Changing a minibinder against an S1 motif domain-containing protein

The target is an S1 motif domain-containing protein from Cyanophyceae.

Target sequence: MMHPDEVNKRFPRGKKVCGIVCQHRHFGLFVEIPGTDILGLVDTTGYKSTDSYPEIGSEIEVTILQFRDSENPLKRHFRLGVNSAIFSTDI

Starting minibinder sequence: SFEEQEITEEDERRIDEFVRIMARSPKSLRRDFLRSAREYLEAVRRGEGEEYARSLIILADLLGGDRLGDLAAALADRPAAILRQYRRVKALQ

In silico complex, binder last:
Amino acid sequence: MMHPDEVNKRFPRGKKVCGIVCQHRHFGLFVEIPGTDILGLVDTTGYKSTDSYPEIGSEIEVTILQFRDSENPLKRHFRLGVNSAIFSTDI
Amino acid sequence: SFEEQEITEEDERRIDEFVRIMARSPKSLRRDFLRSAREYLEAVRRGEGEEYARSLIILADLLGGDRLGDLAAALADRPAAILRQYRRVKALQ
Repeated sequence: MMHPDEVNKRFPRGKKVCGIVCQHRHFGLFVEIPGTDILGLVDTTGYKSTDSYPEIGSEIEVTILQFRDSENPLKRHFRLGVNSAIFSTDI
Repeated sequence: SFEEQEITEEDERRIDEFVRIMARSPKSLRRDFLRSAREYLEAVRRGEGEEYARSLIILADLLGGDRLGDLAAALADRPAAILRQYRRVKALQ
């Protein structure tokens, strides 16, 4: 498990990184962050369905908004920001 | 399949507490959990359970708070226990 000091050093708030879309959930878009075992979450509760989400496996640019740390590694995640343009309007 | 896995006394204690917290939680949280747990169980049958377990834990933590997240994490690799938890939360509806 990566130490929180190292996480904050490598992934400070505002940093832009490439992530890989890995799950479509009604409450969020889940994104893998290369070089970590820490899952990223884009809040999508403003969308009615997952039809507009970028495809699983695609690379997207994400911005680190927050690292939500926990002593339990399974609860650790980043909150991420994205440009709304990554969501499809053609559906 | 996972349905044949034994549910331990410790699992039942954790499920009891999870269900008690869910009973006093908003209906929207129970609905979101039920949907996510069902999707997790379907993913387990496809061999994709690990990733779905993590998103279920994050849902519980994000919307239900630290204790609910801890309880979900403790059961994350035990799909038989998650199925029982799902059934008990569904019975609250």

All structures and binding outcomes here are computed predictions, and none comes from a laboratory measurement.

The first trial changes Arg35 to Glu in the binder's second helix. Predicted binding is essentially unchanged, so the starting design remains the parent, the best design so far and the one on which the next change is made. Both side chains rest against the target's His26. Since reversing the charge matters so little, this contact probably relies on the carbon stem that both residues share.

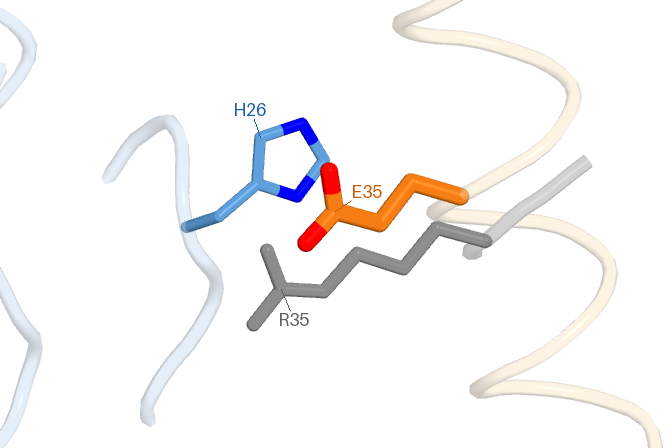
Arg35 to Glu beside target His26, with the old side chain in gray, the new one in orange and the target in blue. The close-ups each come from a single predicted structure, whose polar contacts are dashed; the discussion ignores those that don't recur across predictions.

The second trial changes Leu62 to Lys in the binder's third helix, and this is predicted to improve binding. Leucine only grazes the target's Leu41 and Arg79. Lysine lies against target Asp43, forms a salt bridge with it and hydrogen bonds to target Thr45. Several polar contacts shift elsewhere, but the likely explanation is that a long, positive side chain reaches an acidic partner that leucine cannot use. The Lys62 design becomes the parent.

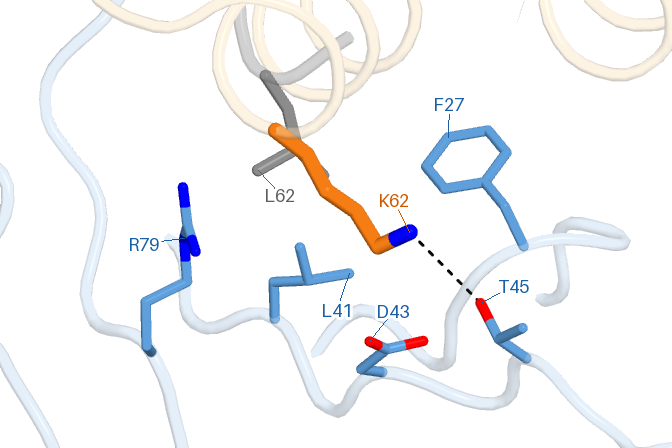
Leu62 to Lys, with target Phe27, Leu41, Asp43, Thr45 and Arg79.

Next, Asp66 to Ser in the binder's fourth helix gives a predicted loss. Aspartate forms salt bridges with the target's Arg68 and Lys75, along with a backbone hydrogen bond to Lys75. Serine keeps the backbone bond and adds one from its hydroxyl, but has no charge to pair with either residue. A neutral hydrogen bond seems a poor substitute beside this basic patch, and Asp66 stays.

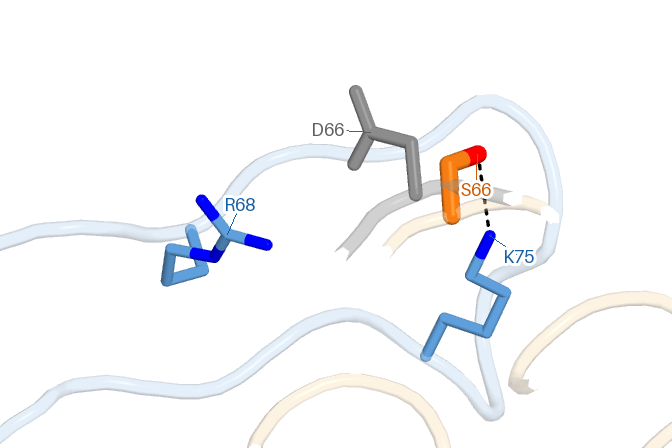
Asp66 to Ser, with target Arg68 and Lys75.

The fourth trial changes the same binder residue, Asp66, to Phe. Predicted binding is greatly reduced. The salt bridges and the backbone hydrogen bond all disappear, and the ring makes only glancing contact with target Lys75. Serine preserves some of the polar attachment and phenylalanine none, which may explain the larger loss. The parent is kept.

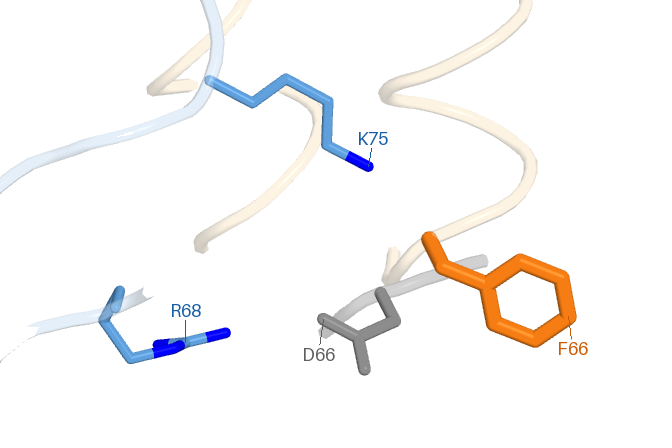
Asp66 to Phe, with target Arg68 and Lys75.

With Glu51 to Trp in its third helix, the binder is much less likely to bind, by the model. Glutamate touches target Gln23 and forms a salt bridge with target Arg25. Tryptophan gives up that bridge, lies against target Cys22 and Gln23, and makes a backbone hydrogen bond to Gln23, while the binder's Glu39 pairs with Arg25 instead. These contacts do not explain so large a loss, though a bulky ring may be ill suited to this largely polar spot. The change is dropped.

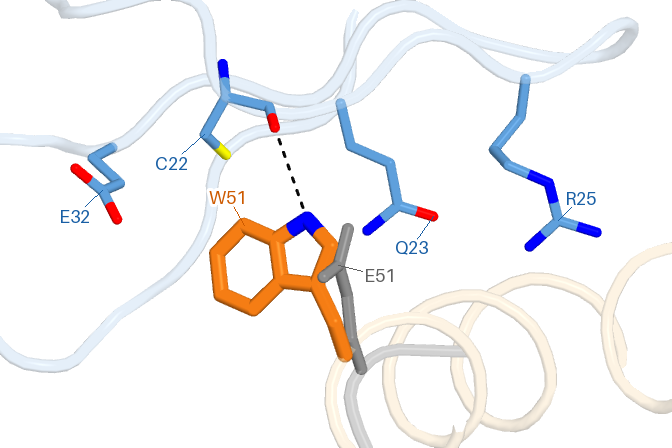
Glu51 to Trp, with target Cys22, Gln23, Arg25 and Glu32.

The sixth trial, Asp70 to Leu in the binder's fourth helix, is predicted to impair binding severely. In the parent, the aspartate forms a salt bridge with target Lys75, which leucine cannot do. The variant cannot be placed reliably on the target, so its contacts are unknown, and the missing charge pair is only a plausible cause. Asp70 is retained.

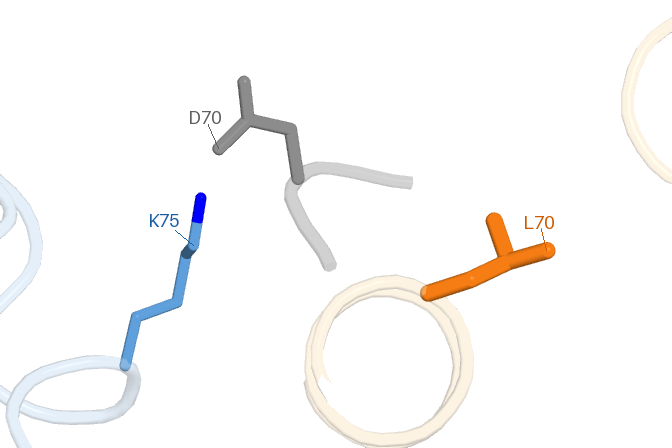
Asp70 to Leu, with the variant laid onto the parent's pose beside target Lys75.

Changing Arg54 to Met in the binder's third helix brings a large predicted loss. Arginine lies against target Leu39 and hydrogen bonds to the backbone of target Asp37. Methionine keeps the Leu39 contact and reaches target Leu74, but the hydrogen bond goes, as does the contact between binder Asp61 and target His77. Extra hydrophobic contact apparently cannot replace what arginine supplies, and the parent stands.

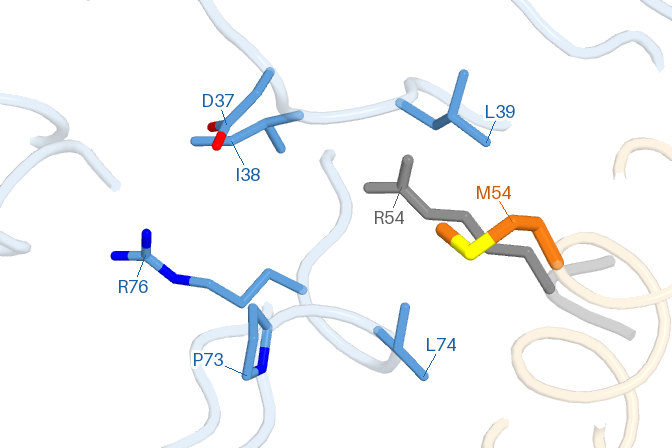
Arg54 to Met, with target residues including Asp37, Leu39 and Leu74.

The eighth trial changes Gly69 to Ala in the binder's fourth helix, and predicted binding is improved. Glycine hardly reaches target Lys75, whereas alanine's methyl group sits against it. Elsewhere, binder Ile58 gains contact with target Leu41 and binder Asp61 hydrogen bonds to target His77, although binder Lys62 loses its salt bridge. The methyl may fill a small gap, and alanine also generally favors a helix more than glycine does. Ala69 joins Lys62 in the parent.

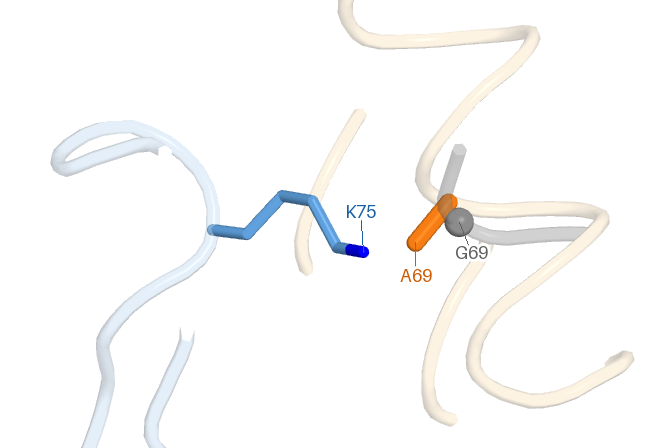
Gly69 to Ala, with target Lys75.

In the binder's second helix, Asp32 to Met yields a predicted gain. Aspartate touches target His26, while methionine settles against target Phe27 and Thr45. The binder's Lys62 recovers its salbridge with target Asp43 and gives up its hydrogen bond to Thr45. A flexible, nonpolar side chain probably suits the phenylalanine ring and the threonine methyl group better than a short, charged one. Met32 is carried forward.

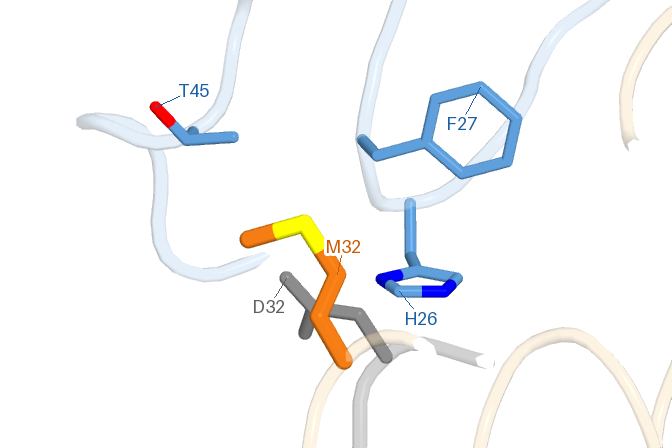
Asp32 to Met, with target His26, Phe27 and Thr45.

The tenth trial changes the binder's Arg54 to Tyr, and by the model the design is far less likely to bind. In the current parent, arginine's only steady contact is with target Leu39. Tyrosine keeps it, adds target Leu74 and hydrogen bonds to the backbone of target Arg76. However, binder Ile58 loses contact with Leu39, and binder Ser55 loses its hydrogen bond to target Gln23. The large ring may gain its contacts at its neighbors' expense. Arg54 stays.

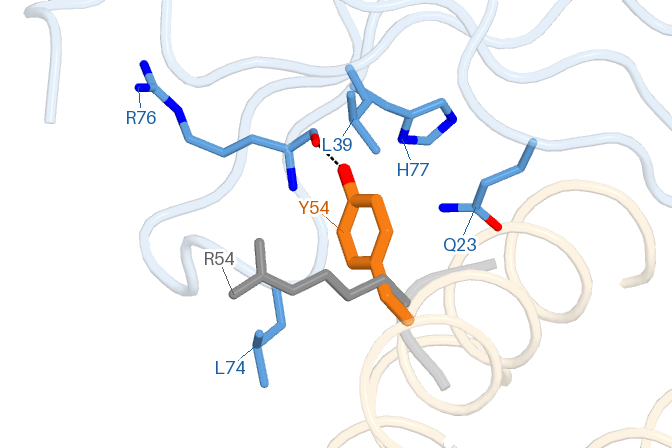
Arg54 to Tyr, with target Gln23, Leu39, Leu74, Arg76 and His77.

Changing the binder's Glu51 to Arg leaves predicted binding about the same, and the parent is kept. Arginine still touches target Gln23 but cannot form the salt bridge with target Arg25, which instead engages binder Glu39 and the backbone of binder Ser36. The bridge from position 51 therefore looks replaceable. This suggests that the earlier loss with tryptophan has more to do with its bulk or shape than with the missing negative charge.

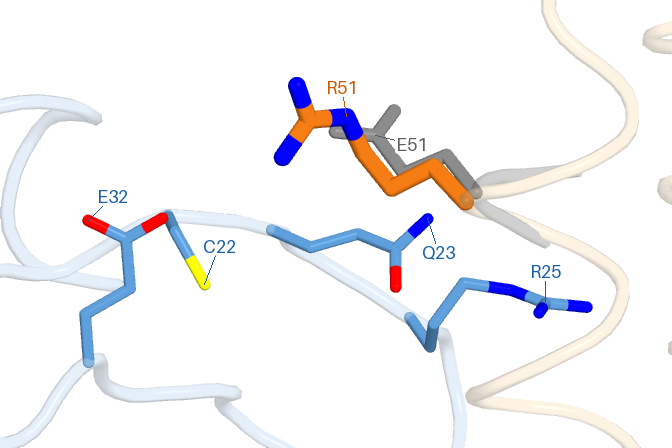
Glu51 to Arg, with target Cys22, Gln23, Arg25 and Glu32.

The twelfth trial changes the binder's Arg54 to His, with no clear predicted gain or loss. Histidine touches target Leu39 and Leu74 and hydrogen bonds to the backbone of Leu74. As with tyrosine, binder Ser55 loses its bond to target Gln23, but here binder Ile58 stays against Leu39. The smaller ring may be easier to accommodate. It offers no advantage, so the parent keeps arginine.

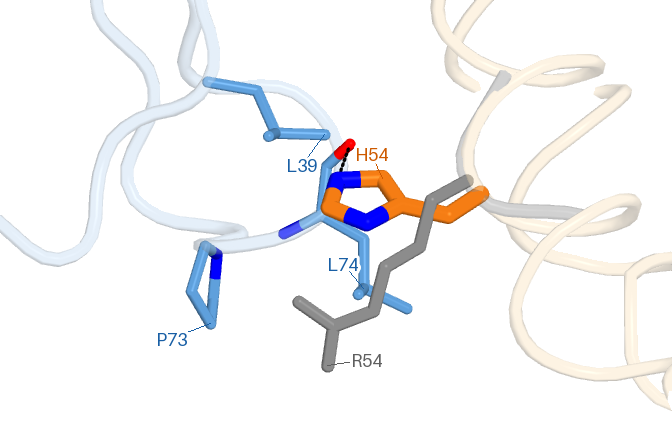
Arg54 to His, with target Leu39, Pro73 and Leu74.

Met32 to Phe, in the binder's second helix, is predicted to impair binding greatly. Phenylalanine keeps methionine's contacts with target Phe27 and Thr45 and adds target His26, while binder Tyr52, Ser55 and Leu56 all come into contact with Phe27. The added contacts do not account for the result. Perhaps the rigid ring forces a less favorable arrangement around Phe27, where methionine can bend to fit. Met32 remains.

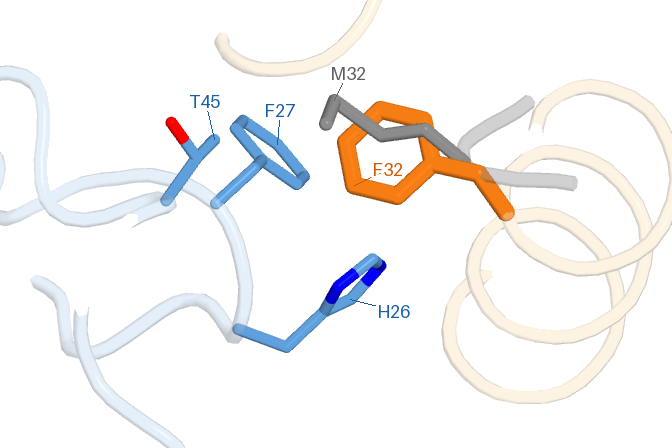
Met32 to Phe, with target His26, Phe27 and Thr45.

The fourteenth trial changes Arg14 to Asn in the binder's first helix, and predicted binding holds about level. Neither residue makes lasting contact with the target, which probably explains the indifference. The change is not adopted.

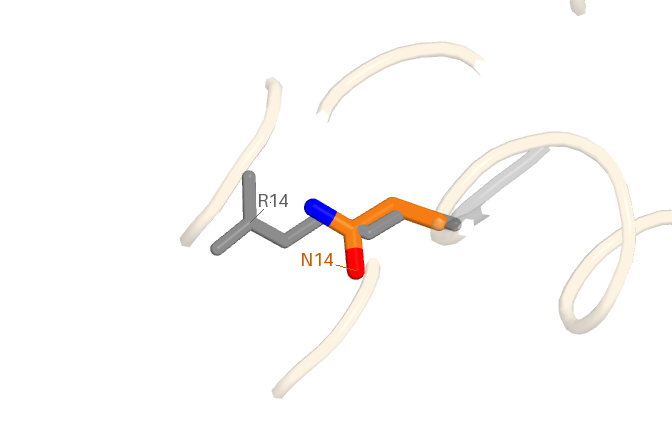
Arg14 to Asn, with no target residue near enough to be drawn.

Gly49 to Ser, in the binder's third helix, makes little difference to predicted binding. Neither glycine nor serine engages the target consistently. Binder Met32 shifts from target Phe27 to His26, and binder Lys62 sits less closely against target Asp43, with no evident net effect. The parent keeps Gly49.

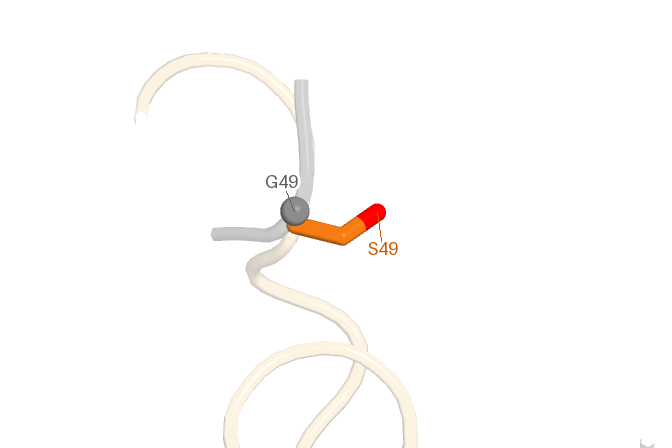
Gly49 to Ser, with no target residue within drawing range.

The sixteenth trial changes the binder's Arg54 to Lys, and predicted binding is sharply reduced. Lysine keeps the positive charge and the contact with target Leu39, and adds target Leu74. Nearby, binder Glu51 no longer rests against target Gln23, nor binder Ser55 against target Arg25. Charge alone seems insufficient here. Arginine and histidine both have flat, nitrogen-bearing groups, which may matter, but the contacts do not clearly explain why they outperform lysine, methionine and tyrosine. Arg54 is retained.

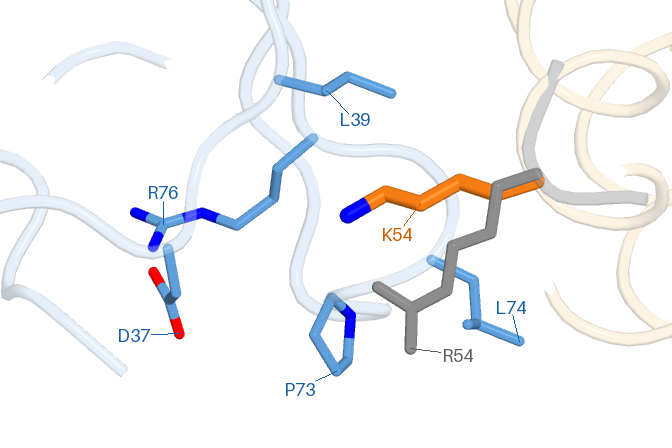
Arg54 to Lys, with target Asp37, Leu39, Pro73, Leu74 and Arg76.

The best design overall combines Leu62 to Lys, Gly69 to Ala and Asp32 to Met. By the model, it is far more likely to bind than the starting design, and its interface is predicted with confidence.

Final sequence: SFEEQEITEEDERRIDEFVRIMARSPKSLRRMFLRSAREYLEAVRRGEGEEYARSLIILADKLGGDRLADLAAALADRPAAILRQYRRVKALQ

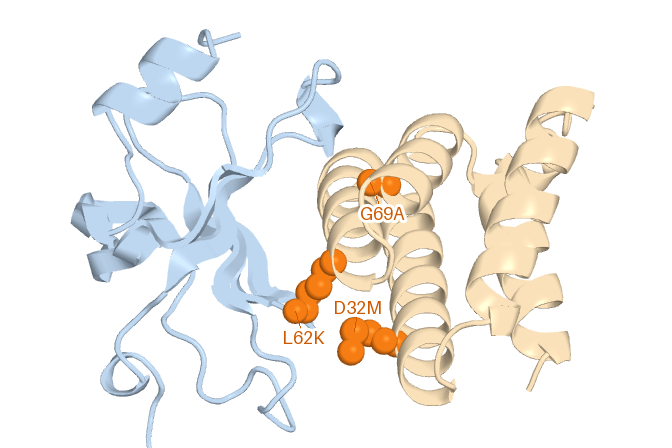
The final complex, with the target in pale blue, the binder in pale orange and the side chains that differ from the start as orange spheres.

Against this target, the predictions favor a hydrophobic center bordered by well-placed polar groups. The binder's third helix supplies that center: Ile58 meets target Phe30, Leu39, Leu41 and His77, Ile57 meets target Leu74 and Lys75, and Leu59 meets target Phe27. Beside them, binder Ser55 hydrogen bonds to target Gln23 and Arg25, and binder Asp61 pairs with target Arg68 and Arg79. No trial changes these positions, so their importance is inferred from the modelled structure alone.

Around that center, the predictions favor a flexible, nonpolar methionine at binder position 32, a lysine at 62 to pair with target Asp43, and a small alanine at 69 against target Lys75. They also favor aspartates at binder positions 66 and 70, near the target's basic patch, although only Asp70 shows a steady salt bridge in the final design. Binder position 54 accepts arginine or histidine, while 35 and 51 tolerate either charge.

The changes to avoid, by the model, are removing the binder's negative charge at 66 or 70, placing phenylalanine at 32 or tryptophan at 51, and using methionine, tyrosine or lysine at 54. Several of these add contacts and still reduce predicted binding, so a side chain's fit with its surroundings appears to matter more than how much of the target it touches.